The target was a PilT protein domain-containing protein from Gammaproteobacteria.

Target sequence: MYLLDTNVISELRKSGTNRLDQNVRRWAESVSAEHLYLSVITMAELEMGVLSLERRDPQQAMPLRIWLNQVVKTHFQGRILDITQNVASHYAQINVPNRVAVMDGLIAATAMANNLVVVTRNTADFPTVRAINPFEFE

Starting minibinder sequence: MSEVEKMKEELKRMFKDGYSQDDLMDYATDFSKEVAKKDPKKGFEAYEELYRFIYSEHFEALFKNN

Predicted complex (target, then binder):
Amino acid sequence: MYLLDTNVISELRKSGTNRLDQNVRRWAESVSAEHLYLSVITMAELEMGVLSLERRDPQQAMPLRIWLNQVVKTHFQGRILDITQNVASHYAQINVPNRVAVMDGLIAATAMANNLVVVTRNTADFPTVRAINPFEFE
Amino acid sequence: MSEVEKMKEELKRMFKDGYSQDDLMDYATDFSKEVAKKDPKKGFEAYEELYRFIYSEHFEALFKNN
């Protein structure tokens, strides 16, 4: 069971292209789609990215808006995890005695509360939970 | 079968024939522009549905689904 961070789900948008990282492709081929989860924090980050592009280049943003609203939300329906009281409790534990970056801490706490492995390009950002880097998958 | 549904079947055949996602997106865009000449709202709806369909087919095909 996996919790994908923003750069991993963004890479998977390239699934039908030659631009998809070959290690990420091999990792994705080794897992079932139903075992993949997202945090509402990741959804917020994706939304911010689409909103930013919409301001600069609305036409270029249209495919990304369709992908986010109709592909990501549909395929992850029921697997987009909220910040619950239990997540907040884990988040507090992560931040004592040493503080962590807020967004990464909330993602880590979501993974802890739901027994998920974080899938990220930057495993060093998630020292308190199990994390794997699919860009380095062999 | 509606024209959009017929286009989805054509896109499936192109996918099986090895056309790239970019090729499929181009074909869908051209179709939607032709629809838009007669009805801009339906052209936009076709664009949205066909792009959604192309992304979903490639996303689903990526994972272990046996």

All structures were modeled, and every effect on binding is a prediction rather than a measurement.

For the binder carrying L62Q+K64H, the predicted association with the target was strongly disfavored relative to the starting design, which served as the reference until a mutant improved on it. Binder L62, in helix 3, had rested against target S15, L20 and A28. K64, in the following loop, had contacted target S30 and V31 and formed a backbone-to-backbone hydrogen bond with V31. The mutant could not be placed reliably on the target, and the effects of the two changes could not be separated.

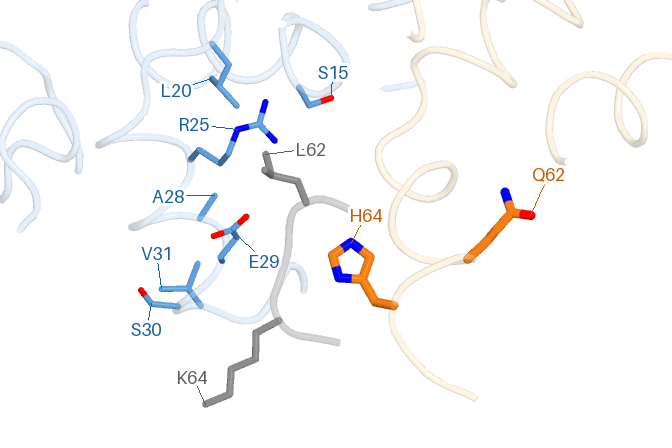
L62Q+K64H overlaid on the reference pose near target L20, A28, S30 and V31, with old side chains in gray, new ones in orange and target residues in blue. Dashes in these pictures mark polar contacts in a single prediction; the discussion ignores those that don't recur across predictions.

Predicted affinity following F59E+F63N turned out far lower. In the reference, binder F59 in helix 3 lay against target H75 and F76, and binder F63 in the loop covered target A28, A33 and L36. No dependable binding mode emerged for the mutant. Polar side chains probably suited these largely nonpolar contacts poorly, although either change could have caused the loss.

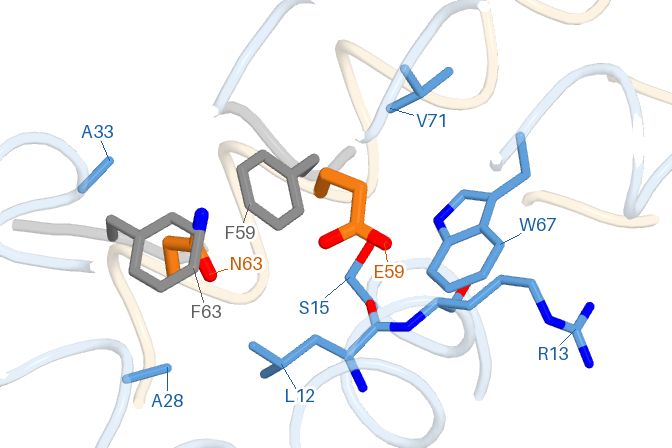
F59E+F63N overlaid on the reference pose, with target L12, A28, A33 and W67.

L62F alone left the design a much weaker binder in the prediction. The leucine's contacts with target S15, L20 and A28 gave way to an uncertain placement of the whole binder. Because phenylalanine is also hydrophobic, the result suggested a limit on size or shape at this site.

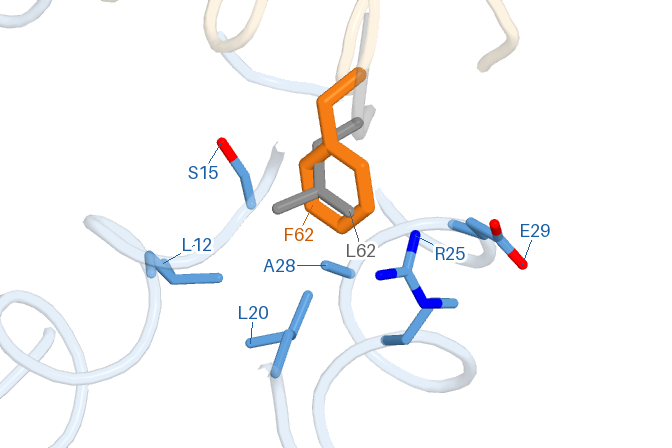
L62F among target S15, L20, R25 and A28.

With K64E in place, the modeled binder appeared to underperform the reference by a wide margin. The glutamate kept neither the packing against target S30 and V31 nor the backbone hydrogen bond, and it found no lasting contact elsewhere. Repulsion from nearby target E29 was one possible cause.

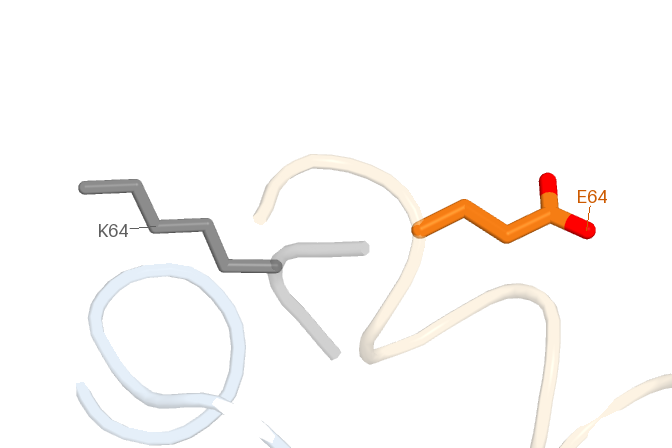
K64E, with the earlier binder overlaid on the new pose and no target residue close enough to be drawn.

Introducing R52A gave tighter predicted binding. This helix 3 position touched target Q70 both as arginine and as alanine, so the contacts did not explain the gain. Alanine favors helices and may have kept the contact without the cost of confining a long, charged side chain. The R52A mutant became the reference.

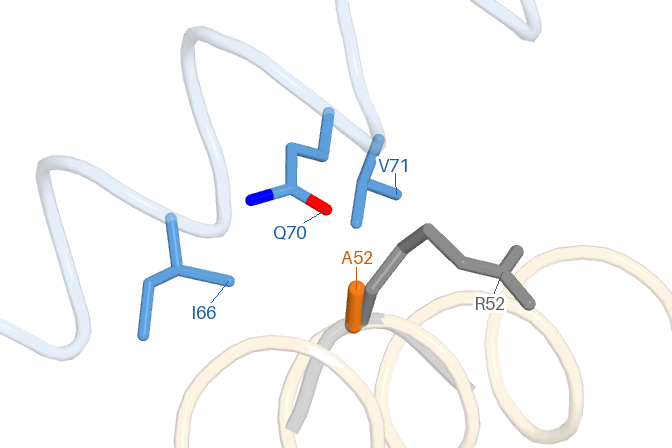
R52A beside target I66, Q70 and V71.

Versus the new reference, the F59I mutant was predicted to be an equally good binder. Isoleucine kept the contact with target H75, exchanged F76 for L12 and W67, and formed a backbone hydrogen bond to target S15. Binder Q21 also gained a hydrogen bond to the backbone of target R13, and binder Y55 bonded to the same residue. The rearrangement brought no net advantage, and F59 was retained.

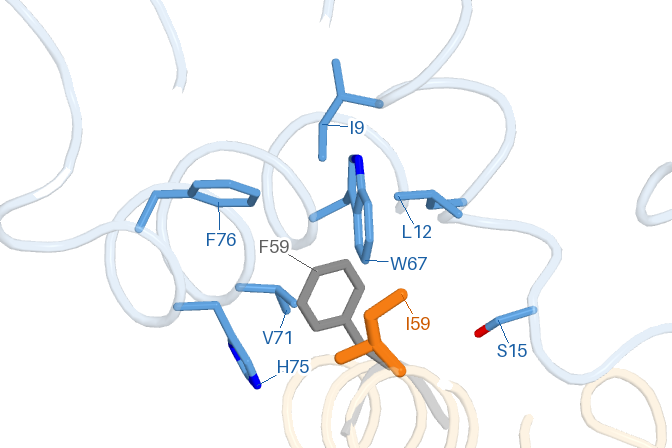
F59I with target L12, S15, W67, H75 and F76.

For the binder carrying K64R, the computed association was on par with the reference. Arginine preserved the lysine's contacts with target S30 and V31 and added a hydrogen bond to the S30 backbone. That bond apparently contributed little, and the change was not kept.

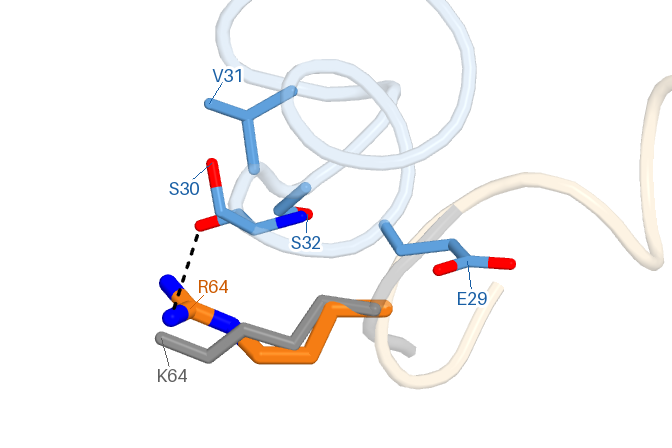
K64R alongside target E29, S30, V31 and S32.

Modeled affinity following F59L turned out higher. Where phenylalanine had met target H75 and F76, leucine met W67 and H75 and formed a backbone hydrogen bond to S15. The bonds from binder Q21 and Y55 to target R13 appeared again. Since isoleucine had produced the same hydrogen bonds without a benefit, the gain probably depended on leucine's shape or its greater preference for a helix. The reference now carried R52A+F59L.

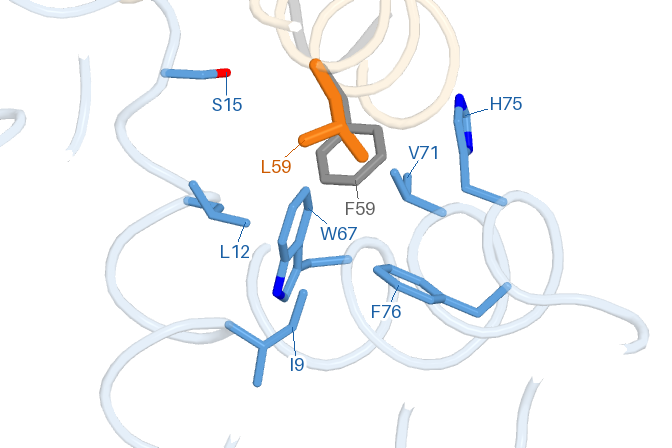
F59L surrounded by target S15, W67, V71, H75 and F76.

K64S left the design an equally good binder in the prediction. Serine gave up the packing against target S30 and V31 and the backbone bond to V31, and only grazed target E29. Those contacts therefore seemed dispensable in this reference, which pointed to negative charge as the likelier problem with K64E. The lysine was retained.

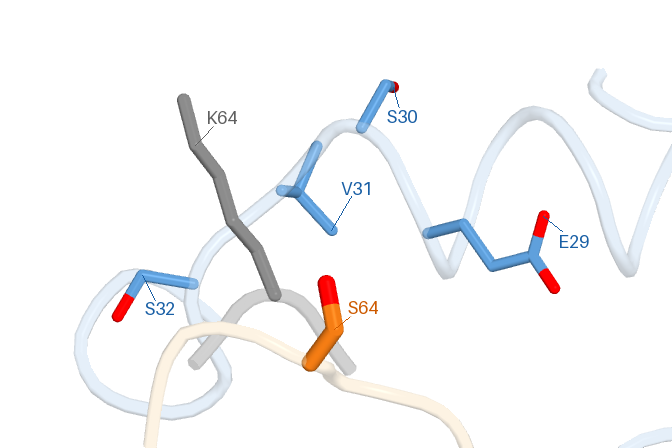
K64S near target E29, S30 and V31.

With L59S in place, the binder was predicted to fall far short of the reference. Serine made only marginal contact with target S15 and H75 and no longer reached W67. The hydrogen bonds from binder Q21 and Y55 to target R13 disappeared, and a new contact between binder F63 and target L12 did not compensate. Together with the phenylalanine, isoleucine and leucine results, this suggested that position 59 needed hydrophobic bulk.

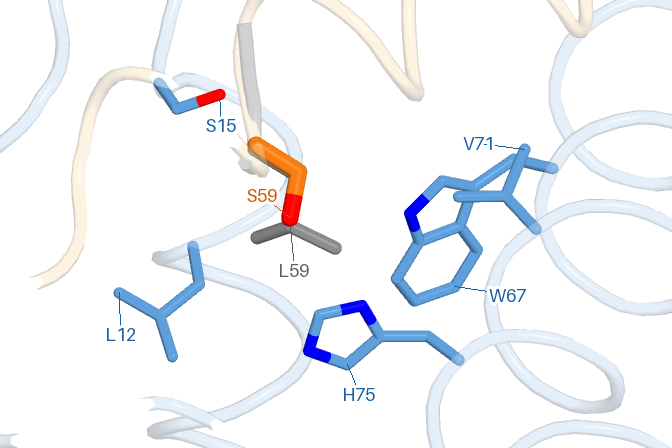
L59S with target L12, S15, W67 and H75.

Introducing Y51N led to looser predicted binding. The tyrosine, in binder helix 3, had spanned target P63 and I66, whereas asparagine reached only I66. Farther along the helix, binder L62 lost its contact with target S15. A small amide was probably a poor substitute for an aromatic ring over this nonpolar patch.

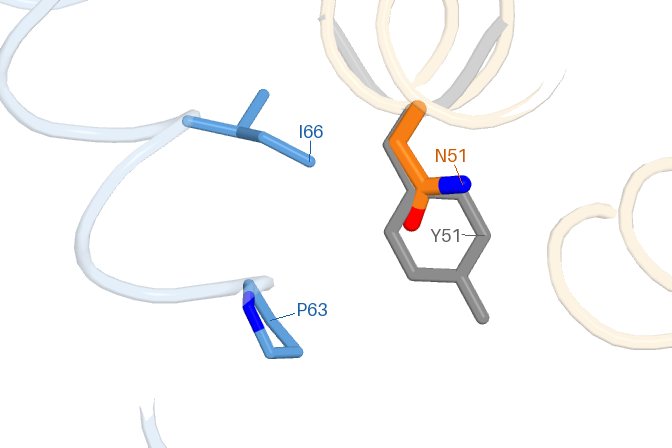
Y51N facing target P63 and I66.

Versus the reference, the N66Q mutant was expected to bind about equally well. The binder's C-terminal asparagine had only brushed target S32 and E34, and glutamine made no persistent contact. The position seemed peripheral to the interface, and the change was not adopted.

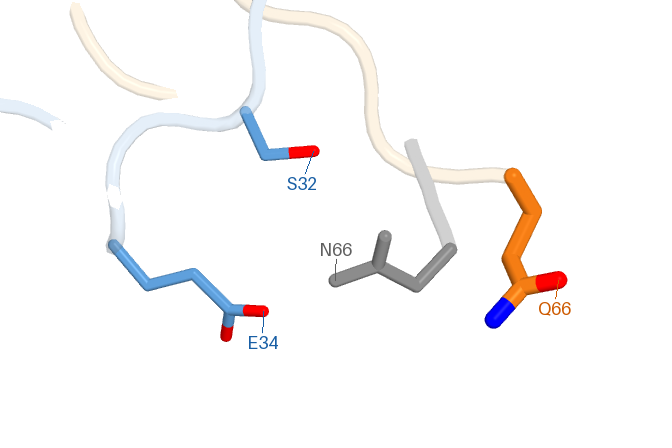
N66Q with target S32 and E34.

For the binder carrying K64V, the predicted association was comparable to that of the reference. Valine kept the backbone hydrogen bond with target V31, while its packing shifted from target S30 and V31 to V31 and S32. A positive charge thus appeared unnecessary here, and the reference stayed as it was.

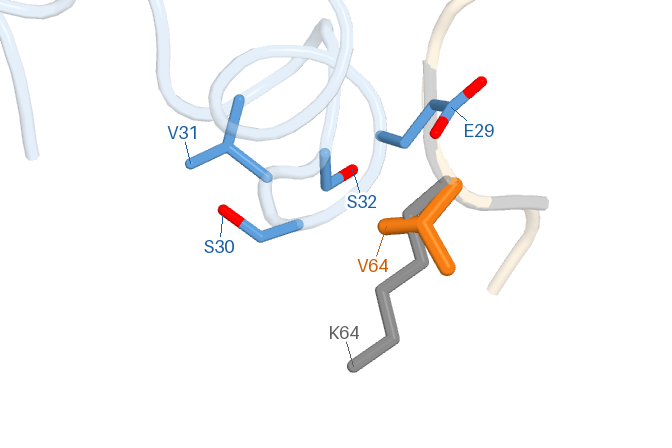
K64V next to target S30, V31 and S32.

Computed affinity following K64M was essentially unchanged. Methionine, which resembles lysine in length but has no charge, reproduced both the packing against target S30 and V31 and the backbone bond. The change was not carried forward.

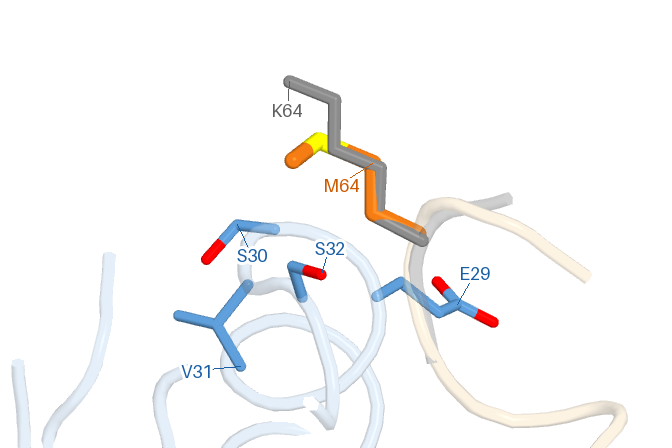
K64M beside target E29, S30, V31 and S32.

H58N+E60N made the design a stronger binder in the prediction. In binder helix 3, H58 had leaned on target S15 and G16, whereas N58 kept the G16 contact and formed a backbone hydrogen bond to S15. Binder E60 had simply rested against target H75, whereas N60 hydrogen-bonded to it. The compact, neutral amides may have fitted these polar contacts better, but neither change was tested alone, so the gain belonged to the pair. Both joined R52A+F59L in the reference.

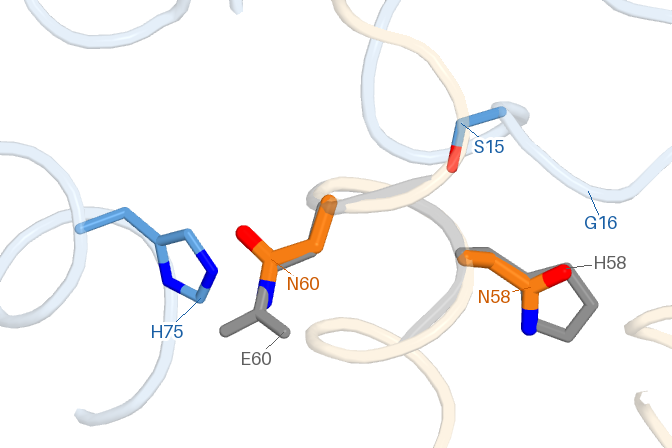
H58N+E60N with target S15, G16 and H75.

With S56K in place, the modeled binder appeared to match this reference. The serine, in helix 3, had scarcely reached target V71 and H75, while lysine lay against V71. Binder Y55 gained a hydrogen bond to the backbone of target P63, and binder F63 gained a contact with target H75, but binder N60 lost its bond to H75. These effects may have offset one another, and S56 was retained.

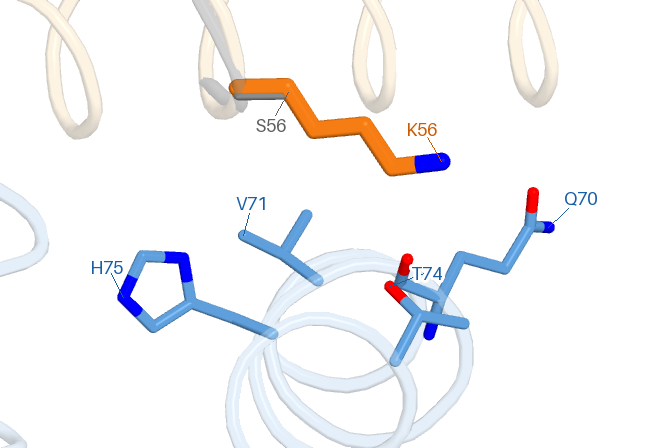
S56K near target Q70, V71, T74 and H75.

When S56T was introduced, predicted binding held steady. Threonine made only slight contact with target V71. The new contacts of binder Y55 and F63 seen with lysine recurred, this time without loss of the N60 bond, which suggested that they were worth little in themselves. The reference was unchanged.

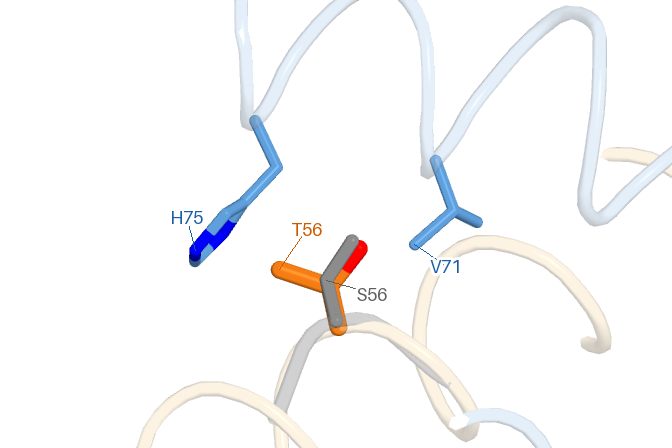
S56T opposite target V71 and H75.

Versus the reference, the A52K mutant was predicted to be the weaker binder. Lysine touched target Q70 as alanine had, and binder Y55 gained the bond to the backbone of target P63, so the contacts did not account for the decline. Alanine had now outperformed both arginine and lysine, implying that length, positive charge or both were unfavorable at this position.

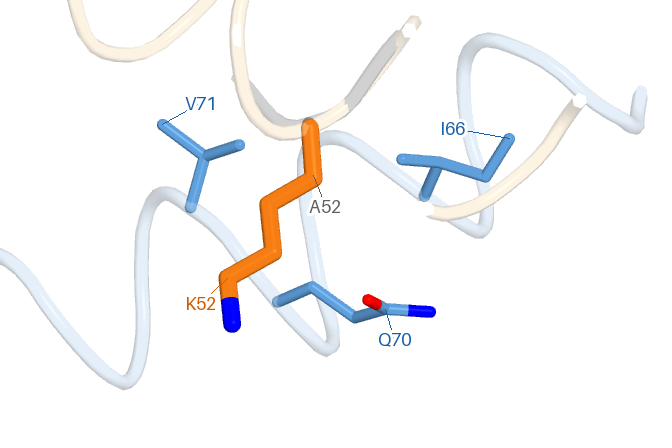
A52K with target I66, Q70 and V71.

For the binder carrying L62H, the computed association was strongly disfavored relative to the reference. Leucine had nestled among target S15, L20, R25 and A28. Histidine still touched S15 and R25 and hydrogen-bonded to R25 and the S15 backbone, while its own backbone bonded to that of target E29. However, it lost target L20 and A28, binder Q21 lost its side-chain bonds to the backbone of target R13 and G16, and binder Y55 lost its bond to R13. As with L62F, a ring seemed to fit poorly, and the new polar contacts did not make up for it.

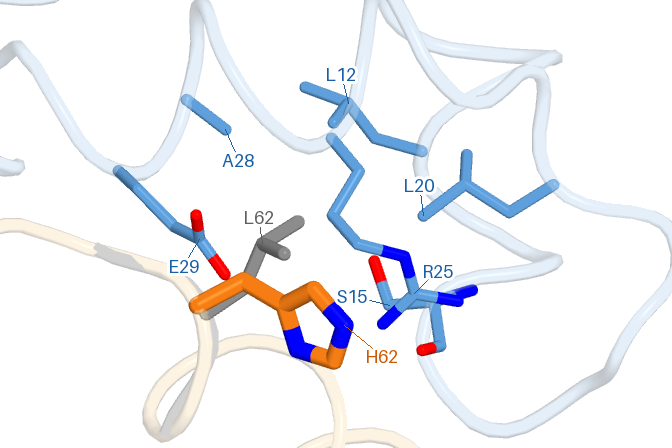
L62H among target S15, L20, R25, A28 and E29.

The best design overall carried R52A+H58N+F59L+E60N. It had a confidently modeled interface and was predicted to bind far better than the starting design.

Final binder sequence: MSEVEKMKEELKRMFKDGYSQDDLMDYATDFSKEVAKKDPKKGFEAYEELYAFIYSENLNALFKNN

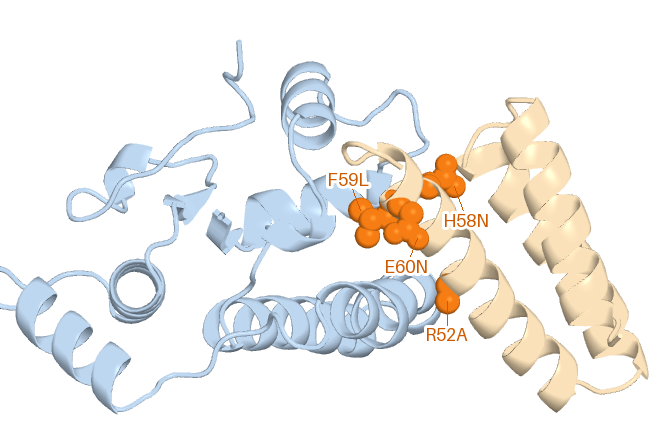
The whole final complex, with the target in pale blue, the binder in pale orange and the side chains of R52A+H58N+F59L+E60N as orange spheres.

Taken together, the predictions favored a binder that presented well-fitted hydrophobic side chains along helix 3. Leucine was preferred at binder position 59, against target W67 and H75, where phenylalanine and isoleucine did less well and serine did far worse. Leucine was also preferred at position 62, against target L20 and A28, where both rings tried were very costly. Tyrosine was favored over asparagine at position 51, on target P63 and I66, and alanine over long, positively charged residues at position 52, beside target Q70. Asparagines at positions 58 and 60 were favored as a pair.

Binder F63 covered target A28, V31, A33 and L36, but it was changed only in a double mutant, so its own contribution remained uncertain. Several other contacts were present in the best design but never tested directly: binder Q21 with target R13, G16 and T17, the salt bridge from binder D22 to target R19, binder F44, Y47 and E48 over target M62 and I66, and binder Y55 with target R13, P63, W67 and V71. Binder positions 56 and 66 tolerated the changes tried, and position 64 accepted all of them except glutamate. The predictions argued chiefly against a small polar residue at position 51 or 59, a ring at 62, arginine or lysine at 52, and a negative charge at 64, and they gave no assurance that an added hydrogen bond would improve binding.